The target was cytochrome c-type biogenesis protein.

Target sequence: MGAIANDKVVERDKTMHKITKSLKCLVCNGESVYDSNSNFAIAMREFIRSELEQGRDEEQIINDVVSAYGEEILLNPFFSLKTTWLWLLPGLLLILGFYKLFTNKNLSRMGIS

Starting nanobody, numbered sequentially along the chain: QVQLQESGGGLVQAGDSLRLSCAASGRSVSTLTVGWFRQAPGKEREFVAASYGTTEYADSVKGRFTISRNNAKNTVYLQMNSLKPEDTAVYYCVANILPREAGLADEEFYPYWGQGTQVTVSS

A model of the two together, with the target as the first chain:
């Protein structure tokens, strides 16, 4: 009984910390909701704790917060169309390398005699 | 995603009354914590009034100012009676989506601010 209740509290606290670290304090200079001591951040942490206690999961809470405040409340940069090219460069280099290997008919002449 | 627009400011005589309006968009005012701050020339911004569940007023305006809202018009009001020259300031409408029943006087609770409306009270 007590061990099960303590495990739920620990998991909720871990989830709360994860959510609050991903949210920006809109009245602060770049601080997360997790780090800030502003009344905005305090109220947001209270809201998130209440939502978790009611059984809502991380995705639901973040979606509600983003719906209410807009995407600007998200602290971390996410993949955007501008940063997609950075992920494509290593992939393209690998594809080109494999393409050269597959089109090099000298492999059959070198390995199979 | 709340936008606030104040109106109703102007020049009045000491002792007069004036009602400020704050039109909200993006969410219903019935779900918001709403309030008013003001900033006189050369002074720090100060709390005037706020409301969510309970209503809180600065001591300097208690009994003279009344905050209210009309949900059908999605508008917040500040009724200012018995105006004094020291009430001269730019008045800002403020809001937050999160509920909070205490500590409403802290400007660091409010992410959303209007552009302000000038109120000038002549002697």
């Amino acid at each position: 009984m007590g061990a099960i209740a303590n495990d739920k509290v620990v998991e909720r606290d871990k989830t709360m910390h994860k959510i609050t670290k991903s949210l920006k304090c809109l009245v602060c200079n770049g601080e997360s909701v997790y780090d800030s001591n502003s009344n905005f951040a305090i109220a947001m942490r209270e809201f998130i704790r209440s939502e978790l206690e009611q059984g809502r999961d991380e995705e639901q809470i973040i979606n509600d917060v983003v719906s209410a405040y807009g995407e600007e409340i998200l602290l971390n940069p996410f993949f955007s169309l501008k940063t997609t090219w950075l992920w494509l460069l290593p992939g393209l280099l690998l594809i080109l390398g494999f393409y050269k290997l597959f089109t090099n008919k000298n492999l059959s002449r070198m390995g199979i005699s | 995603q709340v936008q606030l627009q104040e109106s109703g400011g102007g020049l009045v005589q000491a002792g007069d009354s004036l009602r400020l309006s704050c039109a909200a968009s993006g969410r219903s005012v019935s779900t918001l914590t709403v309030g008013w701050f003001r900033q006189a020339p050369g002074k720090e911004r100060e709390f005037v009034a706020a409301s969510y569940g309970t209503t809180e007023y600065a001591d300097s305006v208690k009994g003279r100012f009344t905050i209210s809202r009309n949900n059908a018009k999605n508008t917040v009001y500040l009724q200012m009676n018995s105006l004094k020259p020291e009430d001269t300031a730019v008045y800002y409408c403020v809001a937050n989506i999160l509920p909070r029943e205490a500590g409403l006087a802290d400007e660091e609770f409010y992410p959303y601010w209007g552009q302000g409306t000038q109120v000038t009270v002549s002697s």

All structures and binding outcomes described here were computed, and none was measured in an assay.

In the first step, P111F, applied to the starting design as the reference, yielded a much looser predicted binder. P111, in the binder's CDR3 loop, had rested against the target's L26 and F40, whereas the variant could not be placed on the target with confidence. Proline is compact and restrains the backbone, so phenylalanine may have crowded this hydrophobic patch or loosened the loop. The change was dropped.

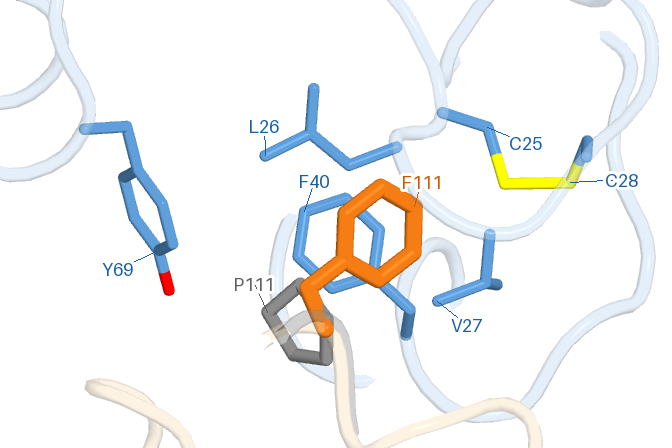
P111F overlaid on the reference pose near L26, F40 and Y69, with the old side chain in gray, the new one in orange and target residues in blue. Throughout, dashed lines are the polar contacts of just the one model drawn; the description keeps to bonds found in a majority of the models.

With I97L, recognition of the target was predicted to deteriorate sharply. I97 of CDR3 had packed against the target's A68 and Y69, and leucine left no reliable model of the complex. The two side chains are equally large and similarly hydrophobic, which suggested that isoleucine's branching next to the backbone mattered to the fit. Isoleucine stayed.

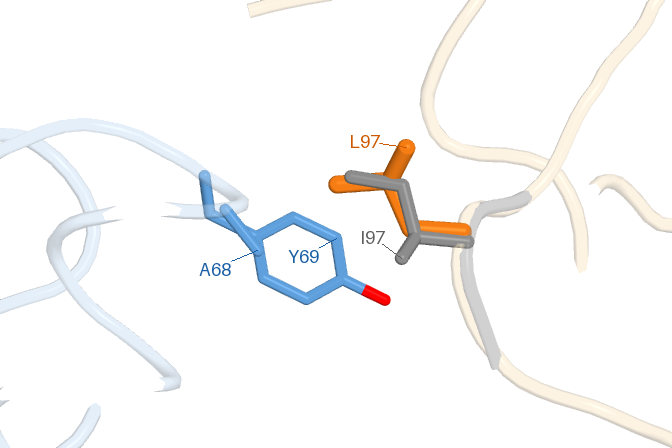
I97L overlaid on the reference pose beside target residues A68 and Y69.

Carrying N96Y, the binder ranked far below the reference in predicted binding. N96 of CDR3 had lain against the target's F40 and hydrogen-bonded to its Y69. The variant had no dependable binding mode. Tyrosine can also form hydrogen bonds, but its hydroxyl sits beyond a bulky ring and probably could not stand in for the short amide. The change was discarded.

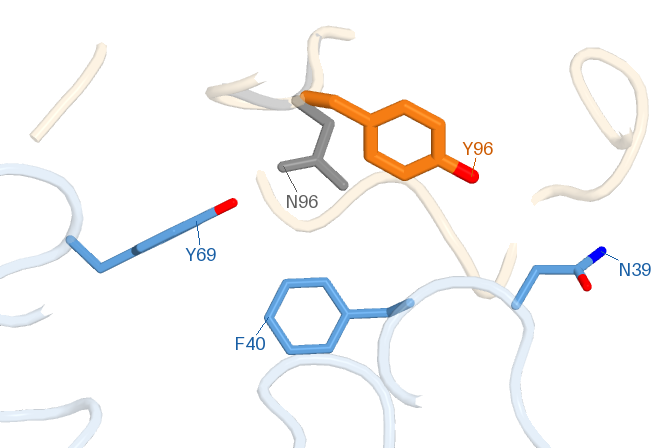
N96Y overlaid on the reference pose near target residues N39, F40 and Y69.

R100K greatly weakened computed binding. R100 of CDR3 had formed a salt bridge with the target's E46, and with lysine the placement of the binder became uncertain. Because lysine keeps the positive charge and could in principle pair with the same glutamate, the contacts offered no clear explanation. The reference stood.

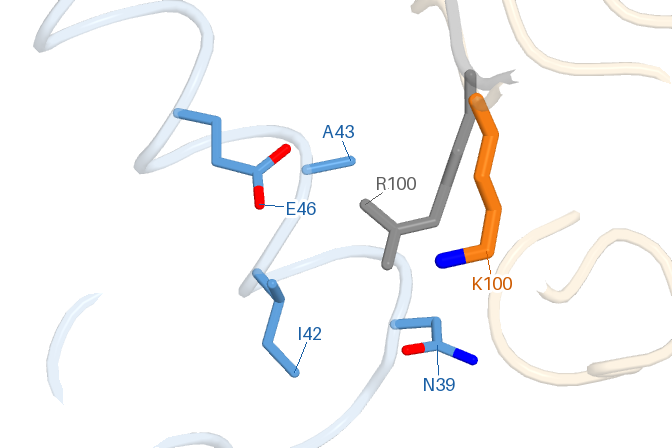
R100K overlaid on the reference pose near target residues N39, I42, A43 and E46.

Y110W seemed, in the model, to hurt binding badly. Y110 of CDR3 had only grazed the target's V27, yet the tryptophan variant found no convincing position on the target. So faint a contact could not account for the loss. The tyrosine may instead have supported the loop between its contact-making neighbours, F109 and P111, and it was retained.

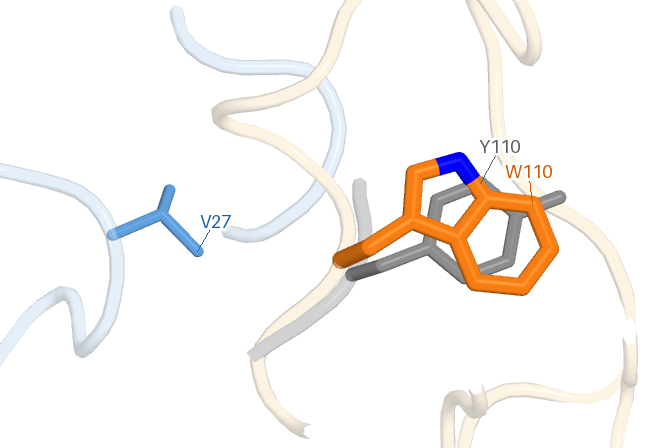
Y110W overlaid on the reference pose beside target residue V27.

The N96L substitution strongly reduced predicted affinity. Leucine is close to asparagine in size but cannot make the side-chain hydrogen bond to the target's Y69, and the complex was again poorly defined. Taken with N96Y, this suggested that the position needed a side chain both small and polar, despite the nearby ring of the target's F40. N96 remained.

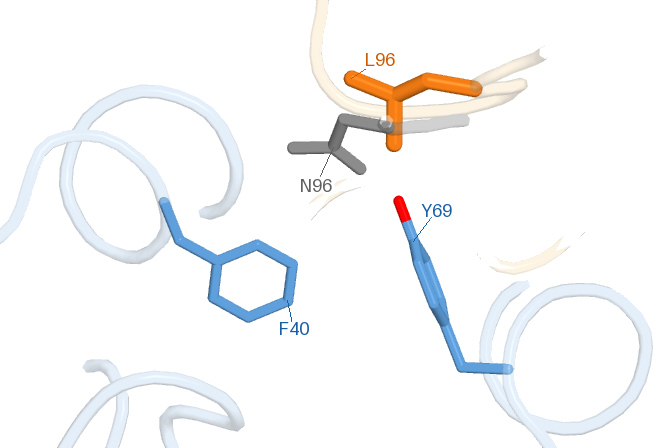
N96L beside target residues F40 and Y69.

F109I yielded a far looser binder in the prediction. F109 of CDR3 had covered the target's N39 and A43, while the isoleucine variant had no trustworthy bound structure. A flat ring can lie across small residues on a helix surface, and a branched aliphatic group probably could not cover them in the same way. The change was set aside.

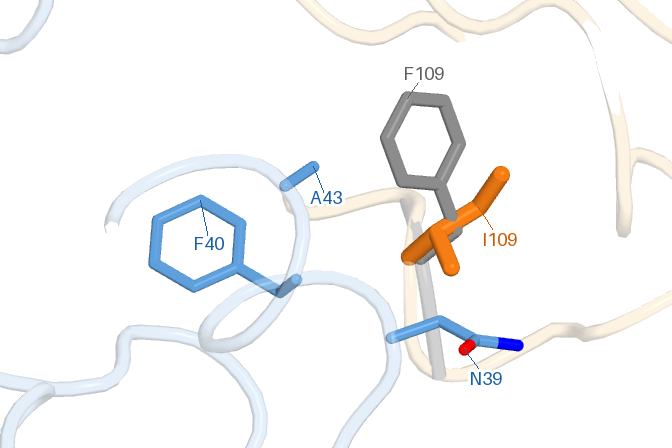
F109I overlaid on the reference pose near target residues N39, F40 and A43.

With F109P, recognition was expected to deteriorate severely. The binder shifted, and the proline merely brushed the target's Y69 instead of covering N39 and A43. The binder's R27 gained salt bridges to the target's E51 and D64, and I97 exchanged the target's Y69 for F47. The backbone hydrogen bond from the binder's Q1 to the target's A68 disappeared, as did the R100 salt bridge to E46. The new contacts apparently could not repay the loss of the original fit, and phenylalanine was kept.

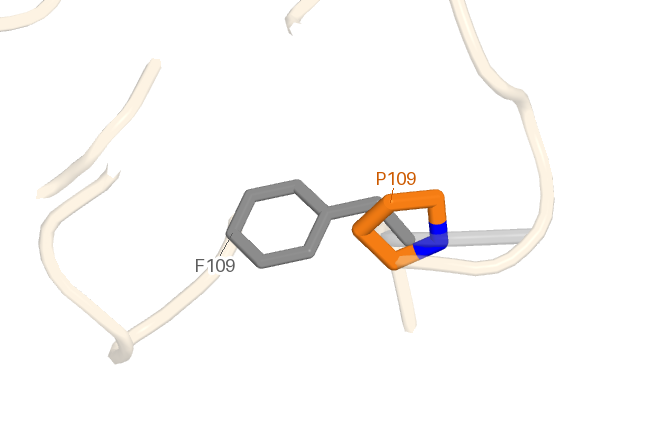
F109P with the earlier binder overlaid on the new pose and no target residue close enough to be drawn.

Bearing R100S, the binder ranked above the reference in predicted binding. Serine gave up the salt bridge to the target's E46 and made no lasting contact of its own, so the contacts did not explain the gain. The salt bridge was evidently dispensable. Since lysine had fared so poorly, a short, uncharged side chain may simply have suited this part of the loop better than a long, charged one. This variant became the reference.

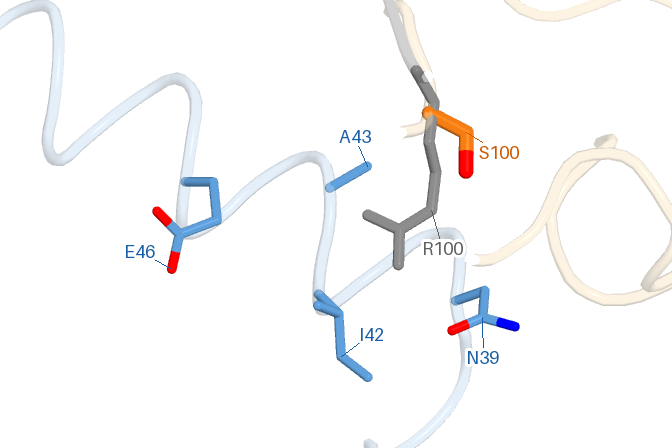
R100S near target residues N39, I42, A43 and E46.

F109D weakened modelled binding severely. The ring over the target's N39 and A43 gave way to a small carboxylate, and no reliable complex emerged. Burying a charge there would be costly, but the uncharged isoleucine and proline had also done badly, making loss of the ring the likelier common cause. The change was rejected.

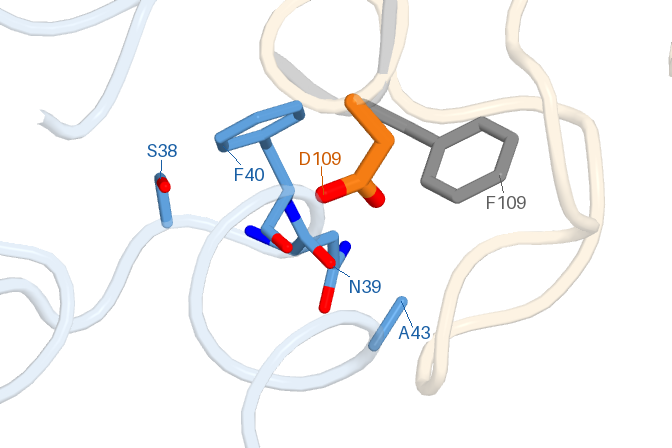
F109D overlaid on the reference pose near target residues S38, N39, F40 and A43.

A102L seemed not to matter for predicted binding. A102 of CDR3 had scarcely reached the target's N39, whereas leucine packed against it. The binder's S100 gained a hydrogen bond to N39, and its E101 settled against the target's I42 and E46, but its D106 lost a hydrogen bond to N39. These gains and losses may have cancelled, and the change was not carried forward.

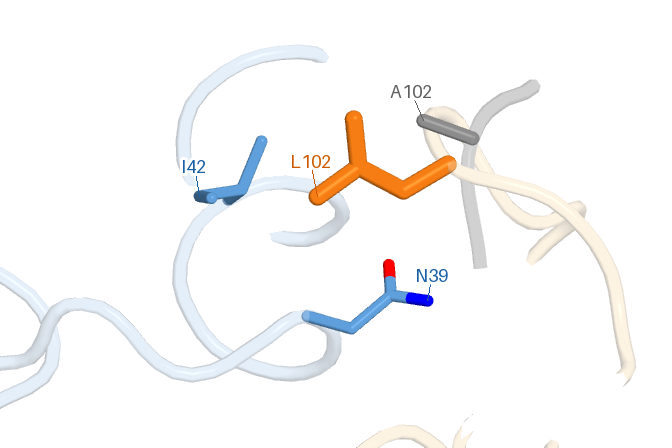
A102L beside target residues N39 and I42.

The R27P substitution enhanced predicted affinity. R27, in CDR1, had made only glancing contact with the target's A68, and proline made no steady contact at all. Over in CDR3, E101 came to lie against the target's I42 and E46. Proline may have steadied CDR1 and indirectly helped the binder to seat, although the same E101 contacts had brought no net benefit with A102L. The design carrying R27P+R100S became the reference.

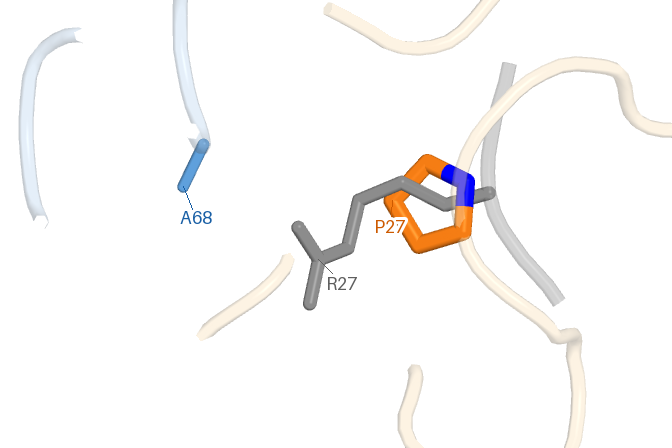
R27P near target residue A68.

G53E, applied to this reference, yielded an essentially equivalent predicted binder. Position 53 lay in CDR2, and neither glycine nor glutamate engaged the target persistently. The added bulk and charge were presumably tolerated because they lay outside the interface. Glycine was left in place.

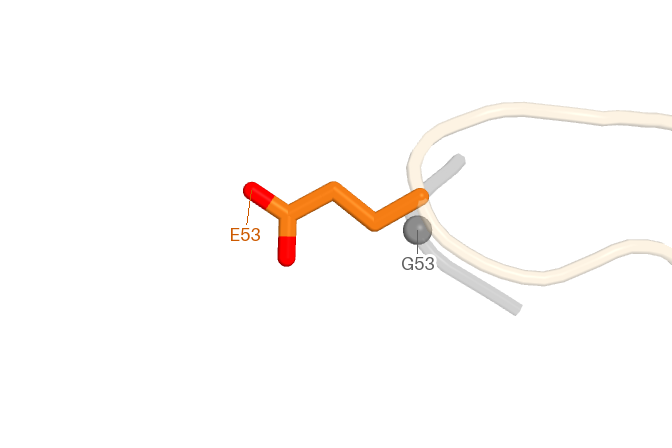
G53E in the binder, with no target residue close enough to be drawn.

With Y110A, recognition was predicted to deteriorate drastically. Once more, a residue that only skimmed the target's V27 had been replaced, and the binder could not be positioned with confidence. That both a larger and a much smaller side chain fared badly strengthened the inference that Y110 helped to shape CDR3. The reference was unchanged.

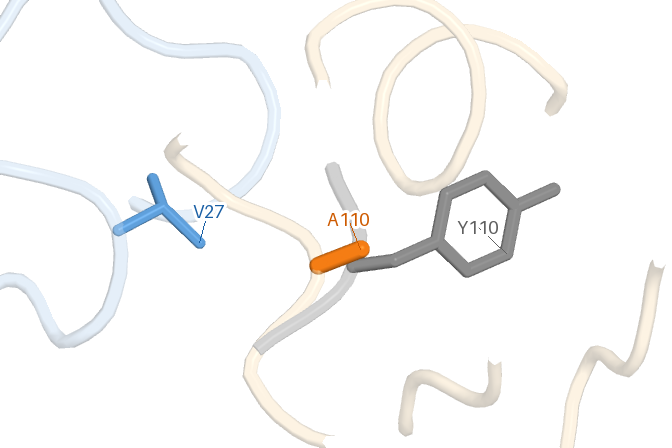
Y110A overlaid on the reference pose beside target residue V27.

With G103L, the binder ranked far below the reference in computed binding. G103 of CDR3 had made no stable contact, and leucine added packing against the target's N39. However, the binder's E101 came away from the target's I42 and E46, and its P111 from V27. Glycine permits backbone angles that are unfavorable for leucine, so the new contact may have come at the price of a distorted loop. The change was not kept.

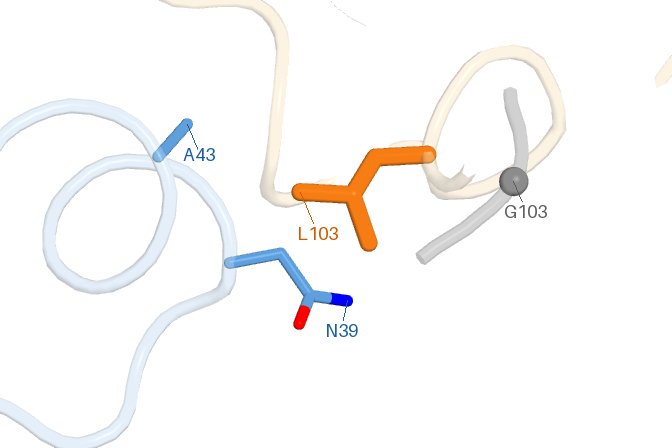
G103L near target residues N39 and A43.

P99F weakened predicted binding. In this CDR3 position, proline and phenylalanine alike made only marginal contact with the target's A43, so the larger ring added no useful packing. Meanwhile the binder's E101 lost its contacts with the target's I42 and E46. Proline's rigidity had probably helped to present that stretch of the loop, and it was retained.

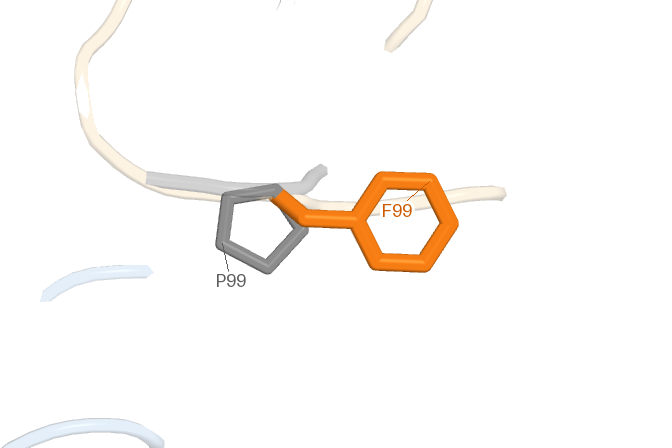
P99F in the binder, with no target residue close enough to be drawn.

Y112N appeared to hurt binding in the model. Y112 of CDR3 had packed against the target's Y69, a contact that asparagine did not sustain. The binder's Q1 and P111 now met Y69, and the backbone hydrogen bond of Q1 moved from the target's A68 to S67. I97 lost the target's Y69, and P111 lost its V27. This rearrangement apparently did not replace the contact between the two tyrosines, so Y112 stayed.

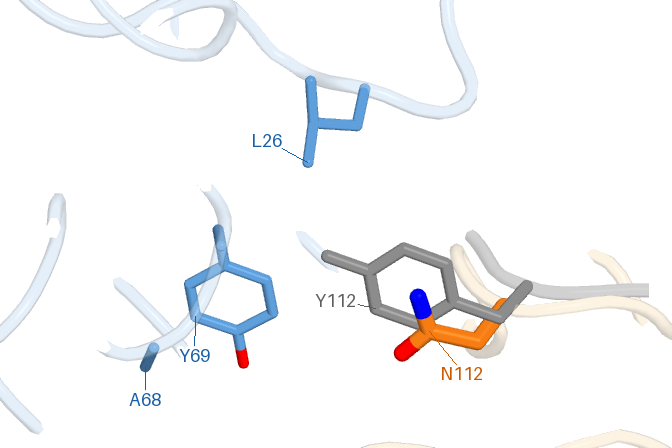
Y112N near target residues L26, A68 and Y69.

The F109I substitution, now made alongside R27P+R100S, again reduced predicted affinity greatly. Without the ring against the target's N39 and A43, the bound arrangement was uncertain, just as before. Gains elsewhere had evidently not relaxed the preference for phenylalanine, and the reference stood.

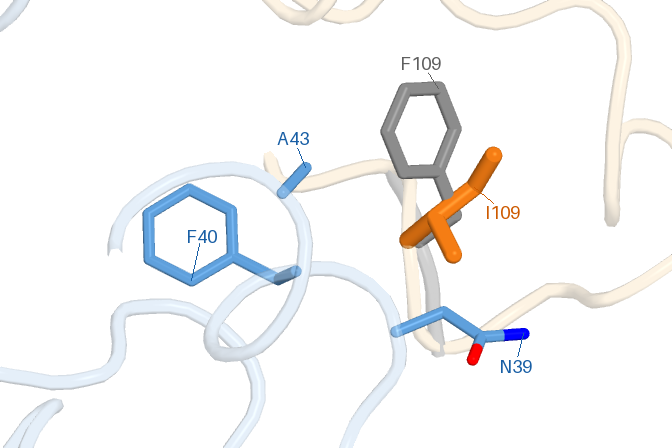
F109I overlaid on the R27P+R100S reference pose near target residues N39, F40 and A43.

The best design overall carried R27P+R100S. It was predicted to bind far better than the starting nanobody, with a confidently modelled interface.

Final sequence: QVQLQESGGGLVQAGDSLRLSCAASGPSVSTLTVGWFRQAPGKEREFVAASYGTTEYADSVKGRFTISRNNAKNTVYLQMNSLKPEDTAVYYCVANILPSEAGLADEEFYPYWGQGTQVTVSS

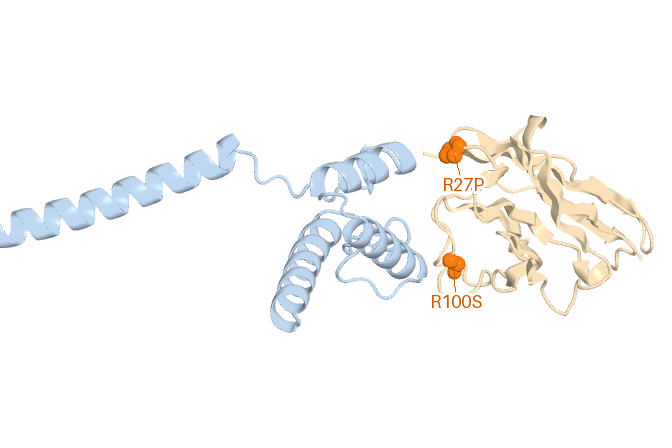
The final complex, with the target in pale blue, the binder in pale orange and the changed side chains, P27 and S100, as orange spheres.

For this target, the predictions favored a closely fitted CDR3 on a largely helical surface. They favored an aromatic F109 over the target's N39 and A43, a compact P111 against its L26, V27 and F40, and a branched I97 against its A68 and Y69. The target's Y69 was also served by a small polar hydrogen-bonding partner, N96, and an aromatic neighbour, Y112.

Other modelled contacts were never tested by substitution. The binder's hydrophobic L98 lay against the target's A43, M44 and F47, and E101 against I42, A43 and E46. D106 hydrogen-bonded to the target's N39, while the binder's Q1 and E108 made backbone hydrogen bonds to A68 and F40, respectively.

Among binder positions with little direct contact, the predictions favored serine at 100 and proline at 27, together with the original P99, G103 and Y110, probably for the sake of loop shape. They argued against lysine or arginine at 100, bulky replacements at 99, 103 or 111, and removal of the rings at 109 or 112. Neither a conservative exchange nor an added contact was a dependable route to better predicted binding.